Client: Which surface of the target, a MazG-like protein from the Terrabacteria group, does this 66-residue minibinder cover?
The target sequence is: MKDTTNKVNFENPMLLKEAIDRNLAVRESYHKLEDTINGKRWTIEEDALGFLTDAALIGRMAMAYEKTWPTENTAKDLETLLPHKLGECVWWLAALADRMGVDFEKAIVDFIETKEKELP
The starting binder is: SESLREAIREALRELVRETGGQPDAYEVRQVAVRVYREAKASGETDLSYSEFLVQFAYVFLEVMLQ

Predicted starting complex, target first:
Amino acid sequence: MKDTTNKVNFENPMLLKEAIDRNLAVRESYHKLEDTINGKRWTIEEDALGFLTDAALIGRMAMAYEKTWPTENTAKDLETLLPHKLGECVWWLAALADRMGVDFEKAIVDFIETKEKELP
Amino acid sequence: SESLREAIREALRELVRETGGQPDAYEVRQVAVRVYREAKASGETDLSYSEFLVQFAYVFLEVMLQ
Repeated sequence: MKDTTNKVNFENPMLLKEAIDRNLAVRESYHKLEDTINGKRWTIEEDALGFLTDAALIGRMAMAYEKTWPTENTAKDLETLLPHKLGECVWWLAALADRMGVDFEKAIVDFIETKEKELP
Repeated sequence: SESLREAIREALRELVRETGGQPDAYEVRQVAVRVYREAKASGETDLSYSEFLVQFAYVFLEVMLQ
């Protein structure tokens, strides 16, 4: 048993910057795998398509949650697939921001601060 | 073209059926690569892959959300 791992303690929230950095390290591991399998890494457009795929699945699950578009696997999907895809979409966005030269942390903070000023 | 959009649509409907409505990003990407290569080989399109992916993404959203 290793007691020095990077295990997350949900009583102490992870910093946004740390989550982004760790997501980018995961993306780098995928680049190495993609190079091994395909001889090249995915393009930015292919990463964007990955994001759209997972966002569409989340949308379908939201409709199933409201019973607008139910499937026979709705309960299982909401328990397991939905949390996974929500996390994965954050990963896609972090990867896309990095590849297109956007400071993702700053983009998130700027949006929040703008809306806090505009709303009561 | 309409012929290209129909080829994309057919391939995506098959993928959605085969995956029980839950295609993953890698499966979707593989369909995109295959359909593009077939369309280029047959002369059906002279688009670059990036230009093709724009049309593919629109048809994908149509299939997934209709």

Consultant: It covers a mostly helical face, running from the target's W42, E45 and E46 past L49, G50, T53 and A56 to R60, with D77, L81 and W92 alongside. The binder meets it with its second and third helices and the loop before helix 2. All structures and binding outcomes here are computed predictions, not measurements. Each variant is compared with the reference, the best design so far.

Client: What does Q66E do?

Consultant: It is expected to leave affinity about the same, so the reference stays. Glutamine or glutamate, the binder's last residue only grazes the target's W69. Binder A25 also loses contact with target W92, at no evident cost.

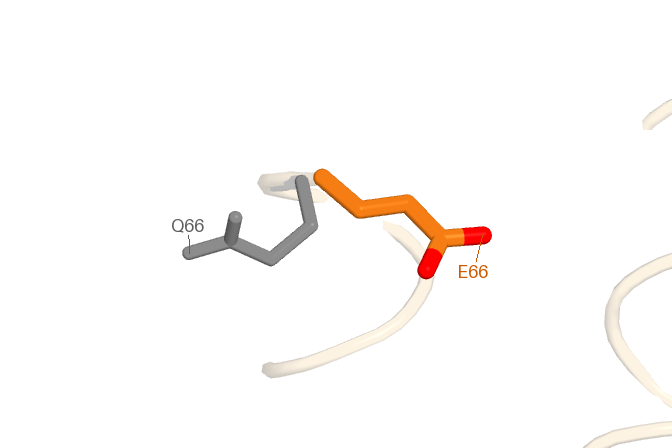
Q66E, with no target residue near enough to draw; close-ups show old side chains in gray, new ones in orange and target residues in blue. Here and below, any dashes link polar atoms that lie close in one sampled model; a bond that most other predictions lack is treated as absent in the text.

Client: And A25F+V28T?

Consultant: This pair is expected to reduce affinity sharply. In the reference, binder A25 lies against target G50 and W92, and binder V28 against target L49. The variant has no reliable placement. Phenylalanine may crowd a snug site, or threonine may be too polar beside leucine.

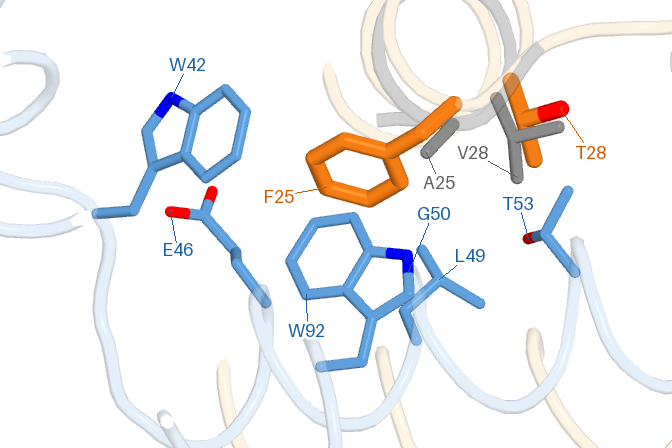
A25F+V28T with target W42, E46, L49, G50, T53 and W92.

Client: How about Y49H+A57F?

Consultant: A large drop in affinity is expected. Binder Y49 normally rests on target E46 and hydrogen bonds to it, while binder A57 skims target L49 and L52. The variant's binding position is uncertain, so I can only infer that histidine falls short of E46 or that phenylalanine needs too much room.

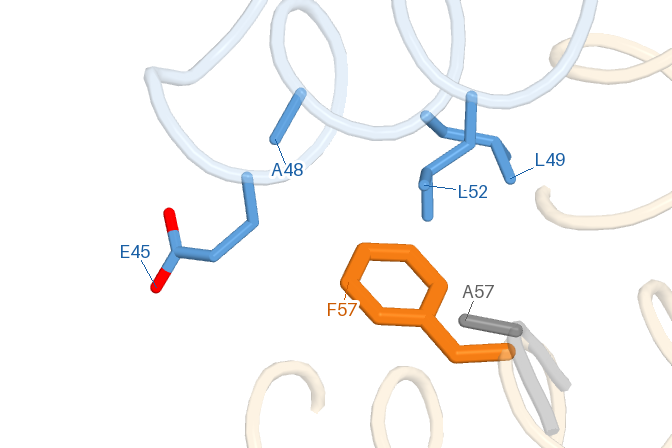
A57F with target E45, A48, L49 and L52.

Client: What happens with P23K+R29Q?

Consultant: They are expected to reduce affinity greatly. Binder R29 lies against target W42 and forms a salt bridge with E46, which neutral glutamine cannot do. Binder P23 only brushes target T53 and L57, but may stiffen its loop. With no dependable bound structure, either loss could be responsible.

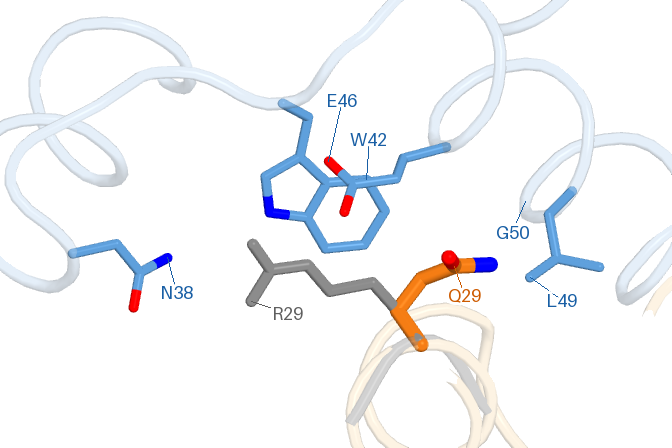
R29Q, laid onto the earlier design's pose, with target N38, W42, E46, L49 and G50.

Client: And A7R?

Consultant: No real change in affinity is expected, and the edit is not kept. Position 7 is in the binder's first helix, and neither side chain makes lasting contact with the target.

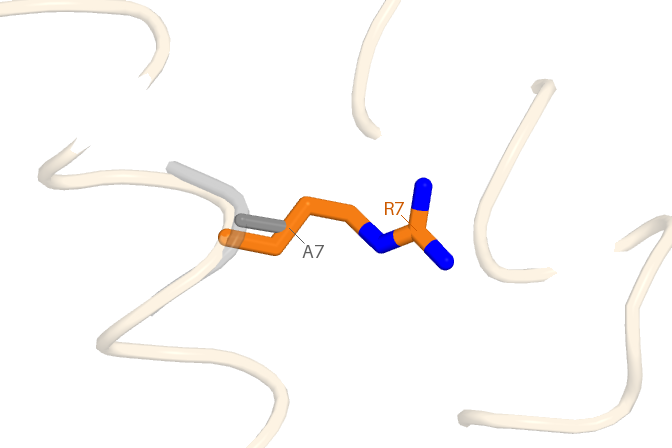
A7R, with no target residue near enough to draw.

Client: What about A25L+A32G?

Consultant: Expected affinity falls steeply, and the variant finds no convincing position. Leucine adds bulk where binder A25 meets target G50 and W92. Glycine removes binder A32's light touch on target L49 and may loosen helix 2. Either could explain it.

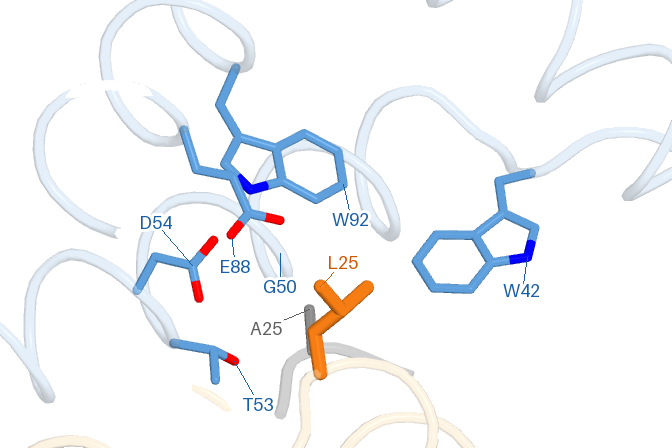
A25L with target W42, G50, T53, D54, E88 and W92.

Client: Where does G20R+Q22K lead?

Consultant: It is expected to enhance affinity, and becomes the reference. In the binder's loop, Q22 hydrogen bonds to target D77; K22 makes a salt bridge there instead and keeps the contact with L81. Binder R20 just reaches target E72, where glycine had no lasting contact. Positive charge plausibly suits this acidic patch, though neither edit is isolated.

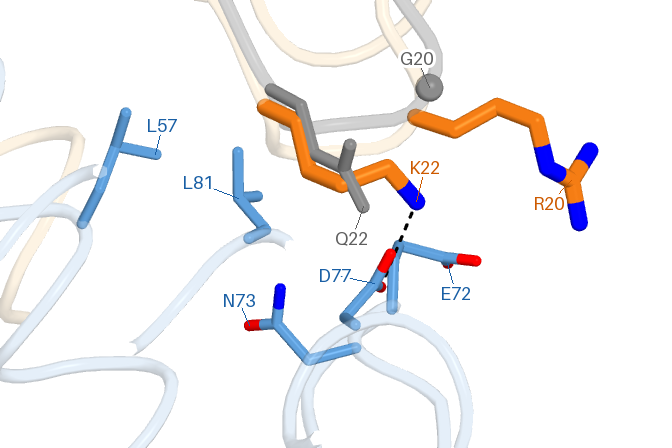
G20R+Q22K with target L57, E72, N73, D77 and L81.

Client: And P23D+L53M?

Consultant: Together they are expected to reduce affinity substantially. The binder gives up its loop proline near target T53 and L57, and the helix 3 leucine that leans on target E45. Both replacements are more flexible, which may matter, but the variant's placement is too uncertain to say.

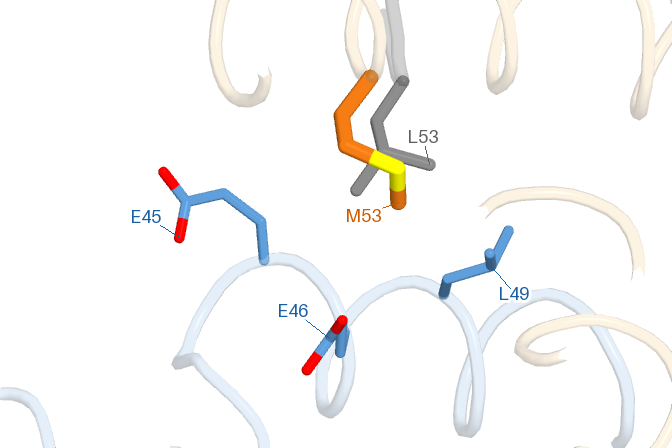
L53M with target E45, E46 and L49.

Client: How does D24R+A57F fare?

Consultant: It is expected to reduce affinity by a wide margin. Binder position 24 grazes target T53 either way. Binder F57 gains contact with target A48, L49 and L52, but binder A25 leaves target W92 and binder M64 slips from target L57 and R60. The ring may wedge the surfaces apart, which would fit its earlier appearance, although R24 could contribute.

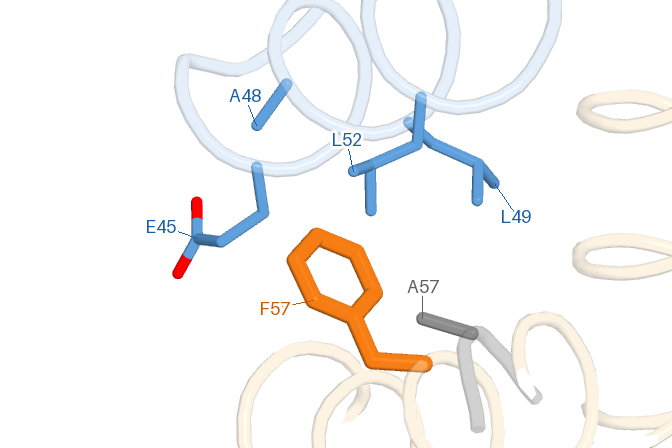
A57F with target E45, A48, L49 and L52.

Client: What does L65F do?

Consultant: This edit is expected to enhance affinity and is carried forward. At the end of binder helix 3, leucine only skims target A56, R60 and M63. Phenylalanine settles against them and G59, and binder L61 gains contact with target L52. The broad ring probably fills space left by the small alanine and glycine.

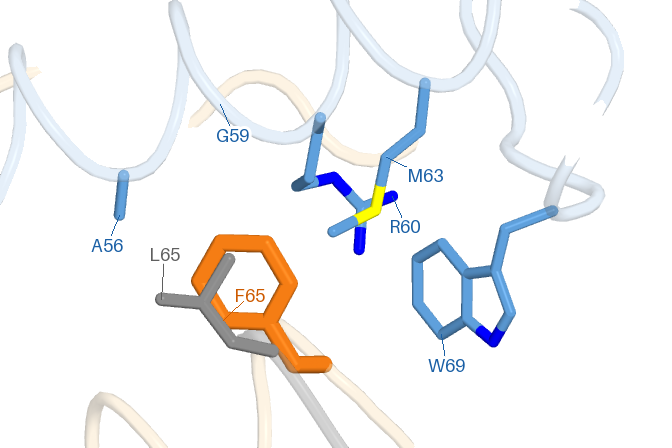
L65F with target A56, G59, R60, M63 and W69.

Client: And Y26W+F60Y?

Consultant: A major loss of affinity is expected. Binder position 26 stays on target W42. Binder Y60 keeps target T53 and A56 and hydrogen bonds to the T53 backbone, but loses L52. Binder A25 gains target T53, while binder M64 loses target L57. The hydroxyl or the larger tryptophan may shift the fit, and the new hydrogen bond does not compensate.

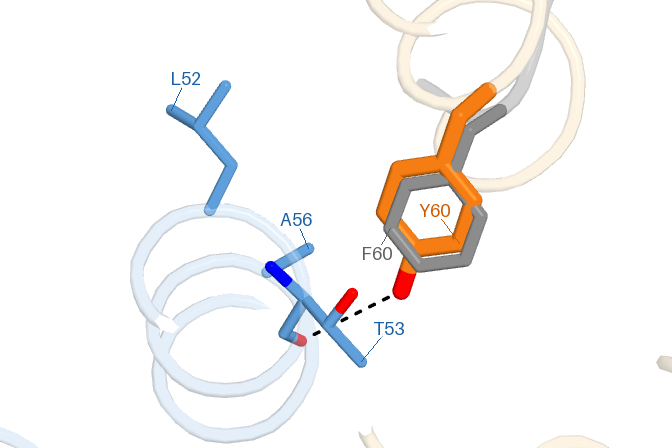
F60Y with target L52, T53 and A56.

Client: What about D24S+Q66E?

Consultant: The pair is expected to enhance affinity, making it the new reference. Binder S24 still brushes target T53 but loses aspartate's faint contact with K85. Binder E66 still grazes target W69, and binder L61 leaves target L52. These contacts don't explain the gain. Q66E alone was neutral, which hints at serine, but that was in an earlier background.

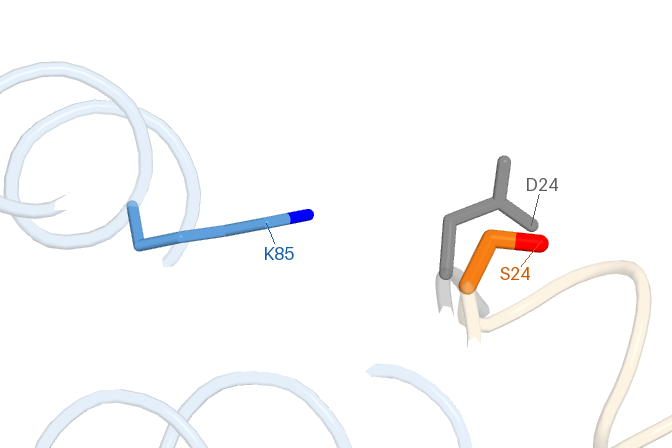
D24S with target K85.

Client: And A25W+M64L?

Consultant: Here the edits are expected to reduce affinity severely. Binder W25 spreads onto target W42, E46 and L49 as well as G50 and W92, yet binder V28 loses target L49. Binder L64 keeps target R60, including the backbone hydrogen bond, but loses A56 and L57. Every enlargement of A25 has come with a large predicted loss, suggesting crowding, though always alongside another edit.

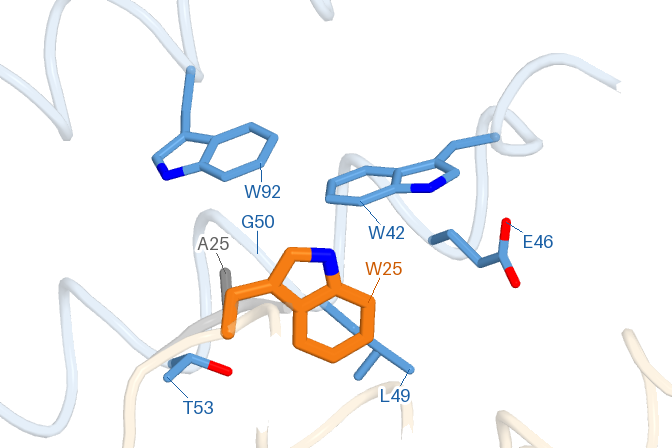
A25W with target W42, E46, L49, G50, T53 and W92.

Client: What comes of V35F+E66Q?

Consultant: Affinity is expected to decline. Binder position 35, in helix 2, has no lasting target contact either way, and position 66 keeps its light touch on target W69. The contacts offer no explanation.

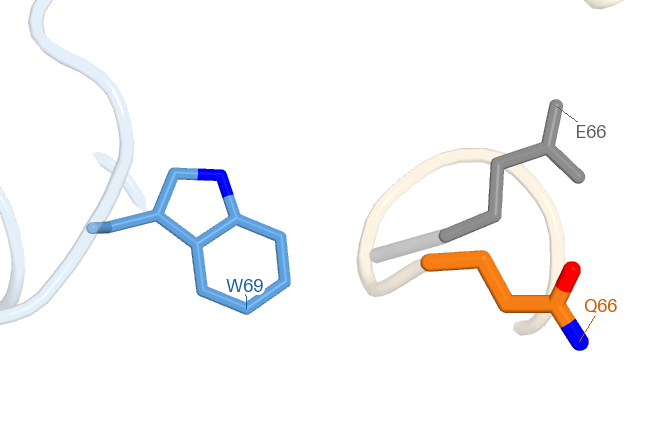
E66Q with target W69.

Client: How about K22Q+Y26D?

Consultant: That combination is expected to reduce affinity. Binder position 22 trades its salt bridge with target D77 for a hydrogen bond, retaining L81. Binder D26 still meets target W42, but offers a small charged group in place of an aromatic ring. Both plausibly contribute.

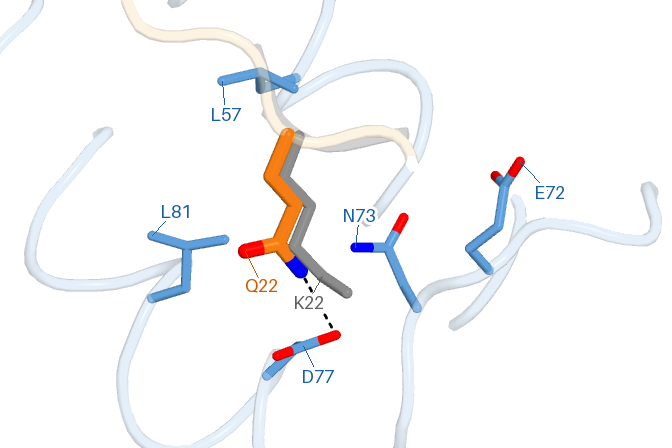
K22Q with target L57, E72, N73, D77 and L81.

Client: And P23K+Y49H?

Consultant: Much weaker affinity is expected, with no trustworthy bound arrangement. The binder loses its proline near target T53 and L57 and its tyrosine on target E46. Each edit also appeared in an earlier variant with a large predicted loss, but neither appears alone.

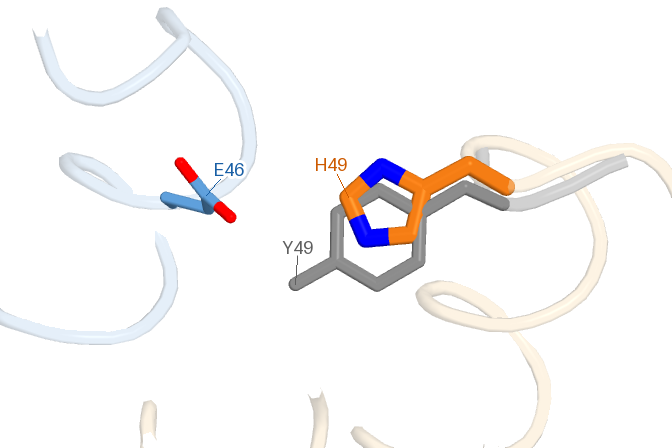
Y49H with target E46.

Client: Which design is best overall?

Consultant: The one carrying G20R+Q22K+D24S+L65F+Q66E. It is expected to enhance affinity greatly over the start, and its interface is predicted with confidence.
Its sequence is: SESLREAIREALRELVRETRGKPSAYEVRQVAVRVYREAKASGETDLSYSEFLVQFAYVFLEVMFE

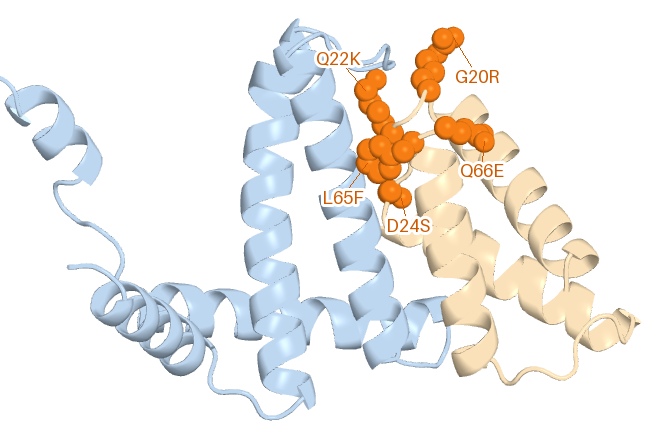
The final complex, with the target pale blue, the binder pale orange and side chains that differ from the start as orange spheres.

Client: So what does this target want from a binder?

Consultant: The predictions favor a nonpolar center: small binder A25 against target G50 and W92, binder V28 and F56 on target L49, and binder F60 and M64 along target T53, A56, L57 and R60. An aromatic ring at binder position 65, beside target A56, R60 and M63, is the one gain traced to a single edit.

Around that center, they favor partners for the target's acids: positive K22 for D77, positive R29 and hydrogen-bonding Y49 for E46, and S50 and L53 at E45. Binder Y26 supplies a ring for target W42.

They disfavor bulk at binder positions 25 and 57, replacing P23, and altering F60, M64 or the partners of target E46. Those cautions all come from paired edits, so each is tentative. Extra contacts at one position can come with losses elsewhere, so the fit of the whole interface is what to watch.